The surface this nanobody covers on bacterial large ribosomal subunit protein bL21 is mostly beta strand, with exposed backbone, tyrosine rings and scattered charges, bordered by loops. The structures and binding outcomes described here are all computer predictions, not measurements.

Target sequence: MYAIIETGGKQLKVEEGQSIYVEKVDAADGENVTFDKVLVVGGDETKVGAPYVDGATVTASVDKQGRQQKITVFKYKPKKNYKRKQGHRQPYTKLTVDKINA

Starting nanobody: EVQLLESGGGEVQPGGSLRLSCAASGFTDNDGSSSWYRQAPGKQREWVSTITDTGYTSYAESVKGRFTISRDNAKNTLYLQMSSLRAEDTAVYYCARDDDDPPPELYSPAEQVWGQGTLVTVKP

A model of the two together, with the target as the first chain:
């Protein structure tokens, strides 16, 4: 059984037991986080929301808080339209998906 | 190169117990989450249990109360203590571990390294 959730303006497919990375959530390690914007619940019978599946949630636990490795992208190309990469370590939260409630 | 090697599989009677081991090599520390998965013949792989680097444990409902995940950081080894085994627990068991290195794009699953699997057969 899987779910597709919407969080942070992104869609993310999750399964129970899976670790996922999201932008920092202000929560303690081991604290529960609930996602209530569930677009799809898949399994033996697939439920598709319009836009969200009513009553469906995904519960996750905070594994830890961290920061991404700084990406130093130095470009010596002469093009002025090159895209700036991340200039600092972005905070993230690692979560373990505990339960898909459908 | 990082590698995971499962062992401890075999045949067991219903109601019996078995302890699986997963030896990790090439990892510098146990900084990632470690998991057990299983795949029965003709079925999709399913999650069994996870232990995080901080010691938080979680279990699939089908094994909760019967299986215990643990690890020995000094030996860099993950364990799954299985008890009250049932025919439905017959599967190839895989260990998996992430290296705790988030990808550049967040809102994504952790990448995992997988072992080759060890077979557990619970005789009917």
């Amino acid at each position: 059984m899987y779910a597709i959730i919407e969080t942070g303006g992104k869609q993310l497919k999750v399964e129970e037991g899976q670790s996922i990375y999201v932008e920092k959530v202000d929560a303690a390690d081991g604290e529960n986080v609930t996602f209530d914007k569930v677009l799809v619940v898949g399994g033996d019978e697939t439920k598709v929301g319009a836009p969200y599946v009513d009553g469906a949630t995904v519960t996750a636990s905070v594994d830890k808080q961290g920061r991404q490795q700084k990406i130093t992208v130095f470009k010596y190309k002469p093009k002025k339209n090159y895209k700036r990469k991340q200039g600092h370590r972005q905070p993230y939260t690692k979560l373990t998906v505990d339960k898909i409630n459908a | 190169e990082v590698q995971l090697l499962e062992s401890g599989g075999g045949e067991v009677q219903p109601g019996g117990s078995l302890r699986l081991s997963c030896a990790a090599s090439g990892f510098t520390d146990n900084d990632g989450s470690s998991s057990w998965y299983r795949q029965a013949p003709g079925k999709q792989r399913e999650w069994v249990s996870t232990i995080t680097d901080t010691g938080y444990t979680s279990y699939a409902e089908s094994v909760k109360g019967r299986f215990t995940i643990s690890r020995d950081n000094a030996k860099n080894t993950l364990y799954l203590q299985m008890s009250s085994l049932r025919a439905e627990d017959t599967a190839v068991y895989y260990c998996a571990r992430d290296d705790d290195d988030p990808p550049p794009e967040l809102y994504s699953p952790a990448e995992q390294v997988w072992g080759q699997g060890t077979l557990v057969t619970v005789k009917p």

Residues are numbered sequentially along each chain, not by an antibody scheme. At the start, the binder's CDR3 pairs its backbone with target Ser19 and Tyr21, while CDR1 and CDR2 lie near target Asp63. Each mutant is built from and compared with the working design, the best nanobody so far.

Q: What does Ser108Thr do in CDR3?

A: It is predicted to be tolerated, with no clear gain, so serine stays. Both residues make a backbone hydrogen bond to target Tyr21, an interaction that needs no particular side chain, and the extra methyl group apparently fits.

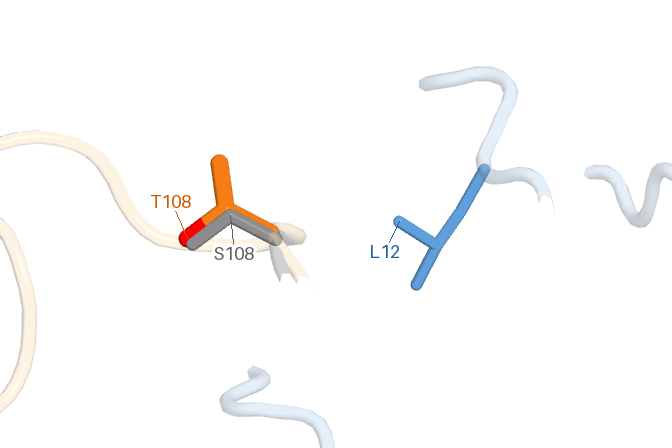
Ser108Thr is shown beside target Leu12, with the old side chain in gray, the new one in orange and the target residue in blue. Only one of the repeated predictions is pictured each time, with dashes for its possible hydrogen bonds; the discussion ignores those that don't recur across predictions.

Q: How does Ser33Ala/Asp98Glu/Tyr107Ser, spanning CDR1 and CDR3, fare?

A: It is predicted to impair binding and is dropped. Binder Ser33 had a hydrogen bond to target Asp63, binder Asp98 a salt bridge to target Lys94, and binder Tyr107 a broad contact with target Thr7, Gly8, Lys10, Val22 and Glu23. Losing the ring is a plausible cost, but the mutant cannot be placed reliably on the target, and no single swap can be blamed.

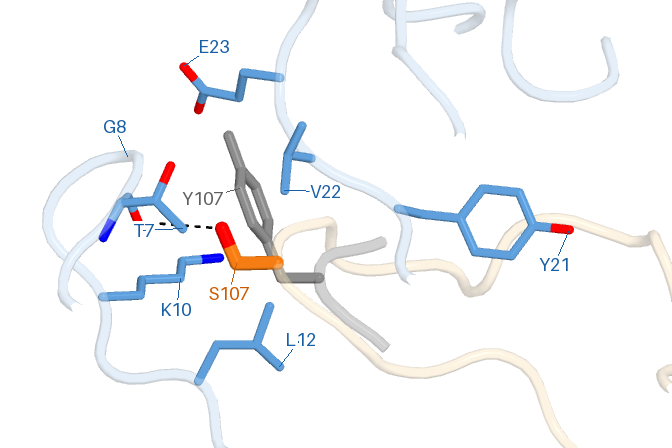
Tyr107Ser is shown with target residues including Thr7, Lys10, Val22 and Glu23.

Q: What follows from Thr54Lys in CDR2?

A: Predicted affinity increases, and this becomes the working design. Threonine only grazes target Asp63, whereas the longer, positive lysine forms a salt bridge with target Asp29. That charge pairing probably explains the gain, although CDR3 also adds contacts with target Lys64 and Tyr21.

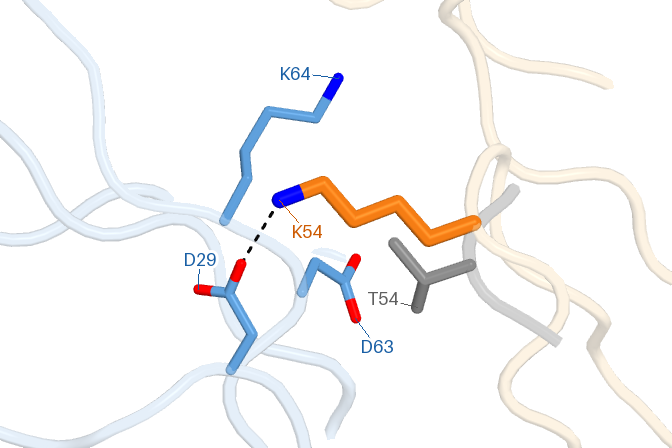
Thr54Lys is shown with target Asp29, Asp63 and Lys64.

Q: What is the effect of Asp31Trp in CDR1?

A: Predicted binding is about the same, and the swap is not kept. Aspartate has a backbone hydrogen bond to target Lys64, while tryptophan finds no lasting partner. This position seems to contribute little.

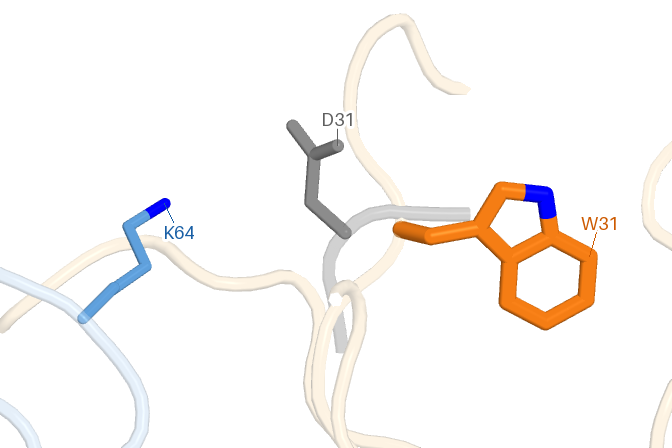
Asp31Trp is shown near target Lys64.

Q: How does Pro104Val/Ala110Val/Gln112Lys in CDR3 compare?

A: It comes out ahead in the prediction, and all three swaps carry forward. Val104 keeps proline's backbone hydrogen bond to target Gln68. Val110 rests against target Ser19 and Tyr21 as alanine does, though without the backbone bond to Ser19. Lys112 brushes target Gly17 and Ser19, where glutamine had no stable contact. Elsewhere, binder Pro103 gains contacts with target Gln69 and Tyr92, and framework Tyr37 bonds to target Gly17. The benefit may come from the loop settling differently, but cannot be assigned to one swap.

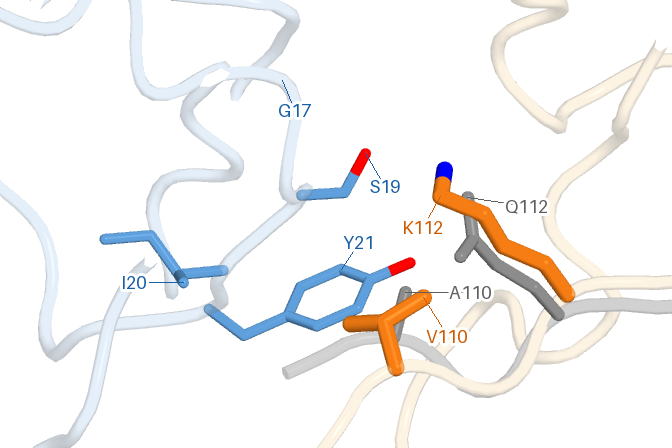
Ala110Val/Gln112Lys is shown with target Gly17, Ser19, Ile20 and Tyr21.

Q: What happens with Tyr56Met in CDR2?

A: It is expected to reduce affinity, so tyrosine stays. Both side chains lie against target Asp29 and Gly30, and methionine also reaches target Asp63, but binder Tyr37 loses its hydrogen bond. A flat, rigid ring may cover the exposed backbone at a glycine better than a flexible chain does.

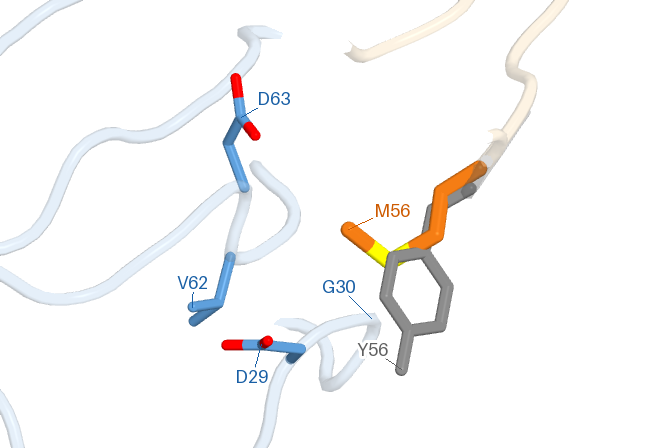
Tyr56Met is shown with target Asp29, Gly30, Val62 and Asp63.

Q: And with Val110Ser in CDR3?

A: Predicted affinity decreases, and valine is retained. Serine restores the backbone bond to target Ser19 and still meets target Tyr21, but gives up valine's close fit against Ser19. Nonpolar bulk seems to be worth more here than the recovered hydrogen bond.

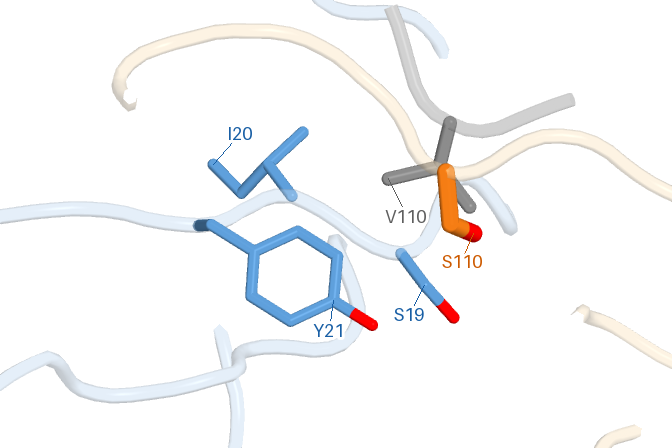
Val110Ser is shown with target Ser19, Ile20 and Tyr21.

Q: What does Tyr56Arg/Asp98Asn/Tyr107Phe do across CDR2 and CDR3?

A: It is predicted to be severely damaging and is discarded. Arg56 trades contact with target Asp29 for a hydrogen bond to the backbone of target Val62. Neutral Asn98 loses both the salt bridge to target Lys94 and the hydrogen bond to target Ser19. Phe107 preserves the ring contacts but loses a hydrogen bond to the backbone of target Glu23. Each swap removes something, and their costs cannot be separated.

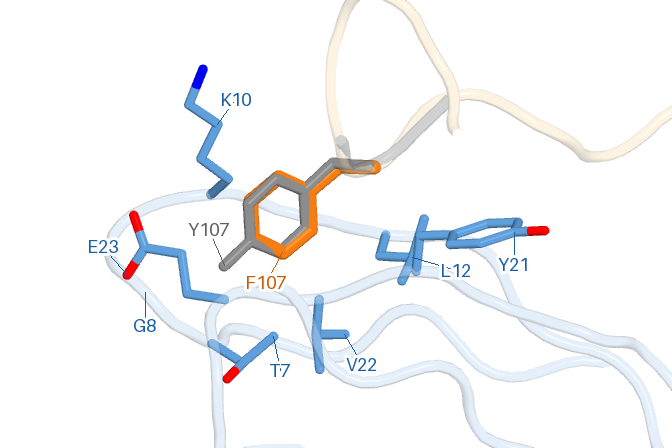
Tyr107Phe is shown with target residues including Thr7, Lys10, Leu12 and Glu23.

Q: Where does Tyr56Asn/Tyr107Gln, in the same loops, stand?

A: It comes out behind in the prediction and is set aside. Asn56 scarcely reaches target Asp29 and Gly30. Gln107 keeps the backbone pairing with target Tyr21 but loses target Leu12 and Glu23. Both amides cover less surface than the rings they replace, a likely reason for the decline.

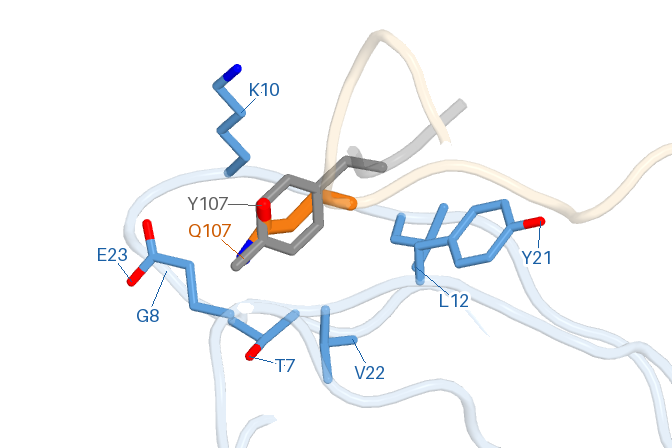
Tyr107Gln is shown with target residues including Leu12, Tyr21, Val22 and Glu23.

Q: What comes of Pro109Val in CDR3?

A: It is predicted to improve binding and joins the working design. Proline makes no persistent contact at this stage, whereas valine settles against target Gln18. Neighbouring binder Ser108 regains its backbone pairing with target Tyr21, and binder Tyr107 reaches target Gly8. Valine favors extended backbone, so it probably helps this segment lie along the target strand.

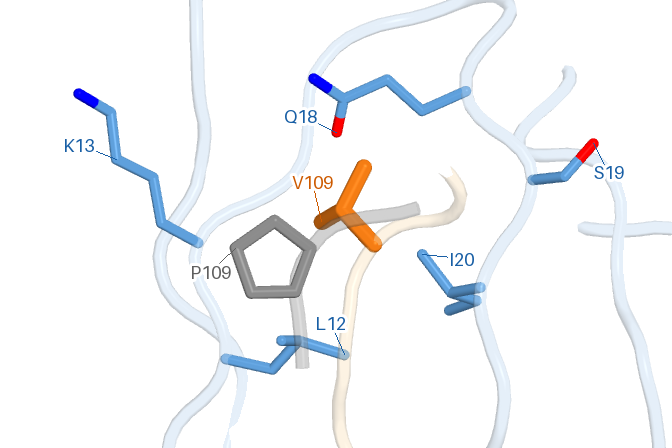
Pro109Val is shown with target Leu12, Lys13, Gln18, Ser19 and Ile20.

Q: What does the CDR3 swap Asp98Glu do alone?

A: Predicted affinity is essentially unchanged, and aspartate stays. Glutamate keeps the hydrogen bond to target Ser19 and the salt bridge to target Lys94, and likewise sits near the negative target Asp63. Either acid seems to serve, which points toward the other swaps as the trouble in Ser33Ala/Asp98Glu/Tyr107Ser.

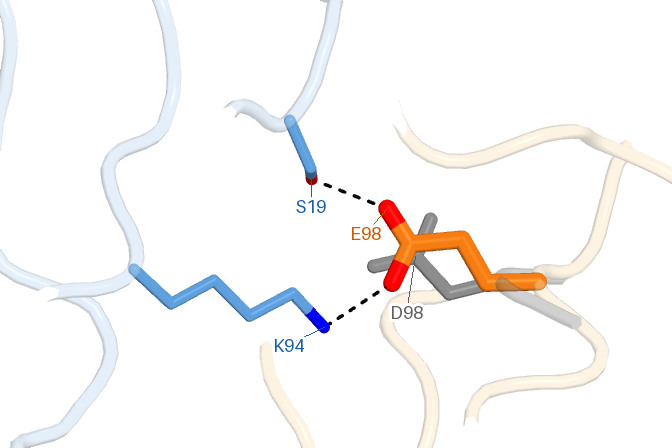
Asp98Glu is shown with target Ser19 and Lys94.

Q: How does Pro103Arg/Glu105Pro in CDR3 fare?

A: It is expected to enhance affinity, and both swaps are kept. Arg103 gives up proline's contacts with target Tyr21, Gln69 and Tyr92 for a backbone hydrogen bond to target Gln68. Pro105 lies against target Tyr21, whereas glutamate only skimmed Gln68. Between them, binder Val104 now nestles among target Tyr21, Gln68 and Tyr92. Moving the proline may reshape the loop to present nonpolar surface to the rings, though neither swap is tested alone.

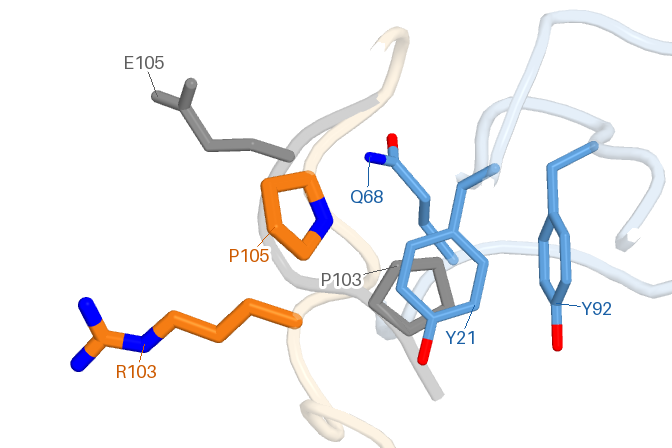
Pro103Arg/Glu105Pro is shown with target Tyr21, Gln68 and Tyr92.

Q: What about Pro102Asp, next door in CDR3?

A: It is predicted to impair binding, so proline remains. Proline has only a glancing contact with target Gln69, while aspartate meets target Gln68, Gln69 and Tyr92 and hydrogen bonds to the last two. These gains do not explain the result. The cost may lie with binder Arg103 and Val104, which each lose a contact with target Gln68, or in a less rigid loop.

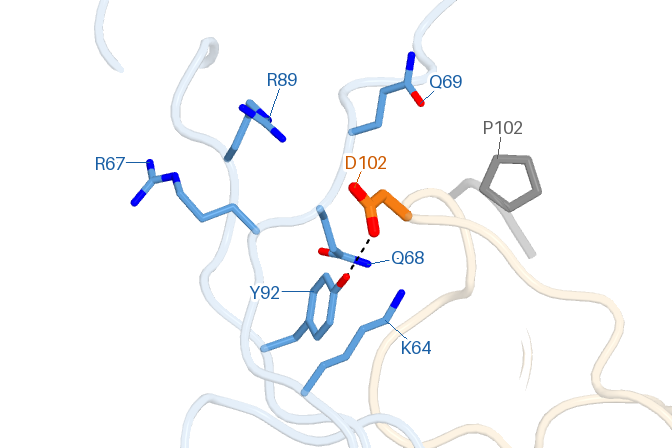
Pro102Asp is shown with target residues including Gln68, Gln69 and Tyr92.

Q: What is the result of Tyr56Asn/Asp98Asn in CDR2 and CDR3?

A: Predicted affinity decreases sharply, and the mutant is dropped. Asn56 touches target Gly30 but loses Asp29. Asn98 hydrogen bonds to target Ser19 and Lys94 but cannot form a salt bridge. Both mutants containing Asp98Asn fall far behind, suggesting that the charge matters, although both also replace binder Tyr56.

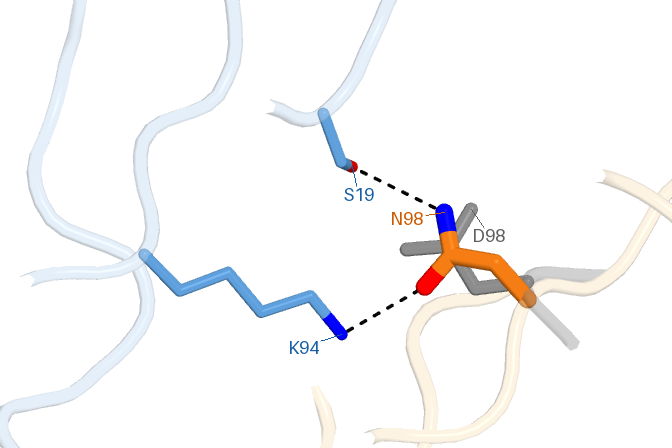
Asp98Asn is shown with target Ser19 and Lys94.

Q: How does Asp53Tyr/Val104Leu/Lys112Val, also in CDR2 and CDR3, compare?

A: It comes out far behind in the prediction and is not kept. Tyr53 replaces a faint contact with target Lys64 by a backbone bond to target Asp63, and Val112 sits against target Gly17 and Gln18, where lysine made little contact. Leu104 keeps target Tyr21 and the backbone bond to Gln68, but loses valine's snug fit with Gln68 and Tyr92. Framework Trp47 also leaves target Glu16 and Gly17. The combination may shift how the whole nanobody sits.

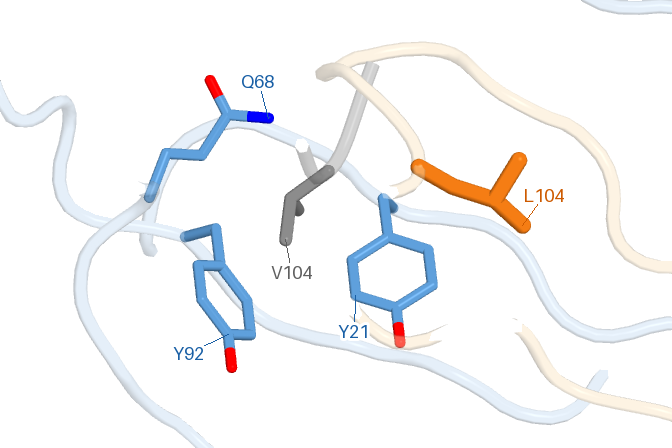
Val104Leu is shown with target Tyr21, Gln68 and Tyr92.

Q: What does Ser108Trp do in CDR3?

A: It is expected to reduce affinity, and serine stays. The backbone pairing with target Tyr21 survives, but binder Asp101 and Pro105 lose their contacts with that tyrosine. The large indole gains nothing and may crowd the loop.

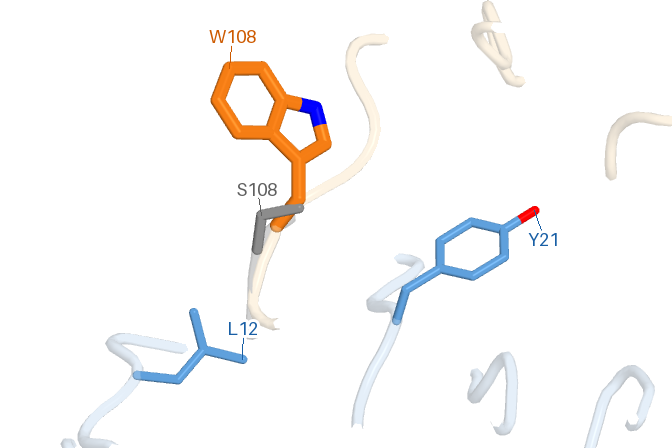
Ser108Trp is shown with target Leu12 and Tyr21.

Q: And Ser108Arg at the same position?

A: It is predicted to be damaging and is left out. Arginine keeps the backbone pairing and leans on target Tyr21, but binder Asp101 and Arg103 lose their backbone bonds to target Tyr21 and Gln68, respectively. Since threonine is tolerated and tryptophan is not, size is the likely limit.

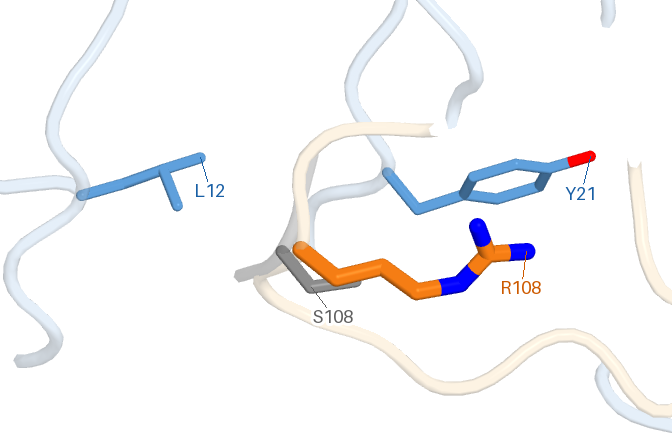
Ser108Arg is shown with target Leu12 and Tyr21.

The best design overall carries Thr54Lys/Pro103Arg/Pro104Val/Glu105Pro/Pro109Val/Ala110Val/Gln112Lys. It is predicted to bind far better than the starting nanobody, and its interface is modelled with confidence.

Final sequence: EVQLLESGGGEVQPGGSLRLSCAASGFTDNDGSSSWYRQAPGKQREWVSTITDKGYTSYAESVKGRFTISRDNAKNTLYLQMSSLRAEDTAVYYCARDDDDPRVPLYSVVEKVWGQGTLVTVKP

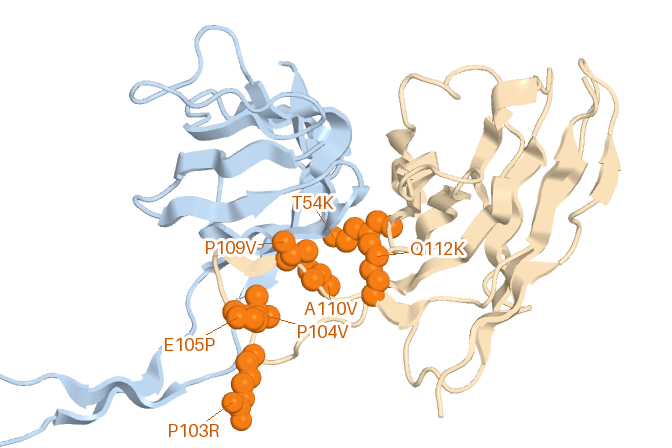
The final complex is shown with the target in pale blue, the binder in pale orange and the side chains that differ from the start as orange spheres.

Against this target, the predictions favor a CDR3 that pairs its backbone with the strand holding target Ser19 and Tyr21. On the binder, that means tyrosine at 107, a small residue at 108, and valines at 109 and 110. Just before this segment, they favor Pro102 followed by Arg103, Val104 and Pro105, an arrangement that brings compact nonpolar side chains to target Tyr21 and Tyr92. Around that core, they favor an acid at binder position 98 facing target Lys94, a lysine at 54 facing target Asp29, and a tyrosine at 56 over target Asp29 and Gly30. The changes to avoid in the binder are bulk at 108, serine at 110, aspartate at 102 and methionine at 56, along with combinations that neutralize position 98, remove the ring at 107 or pull framework Trp47 away from the target.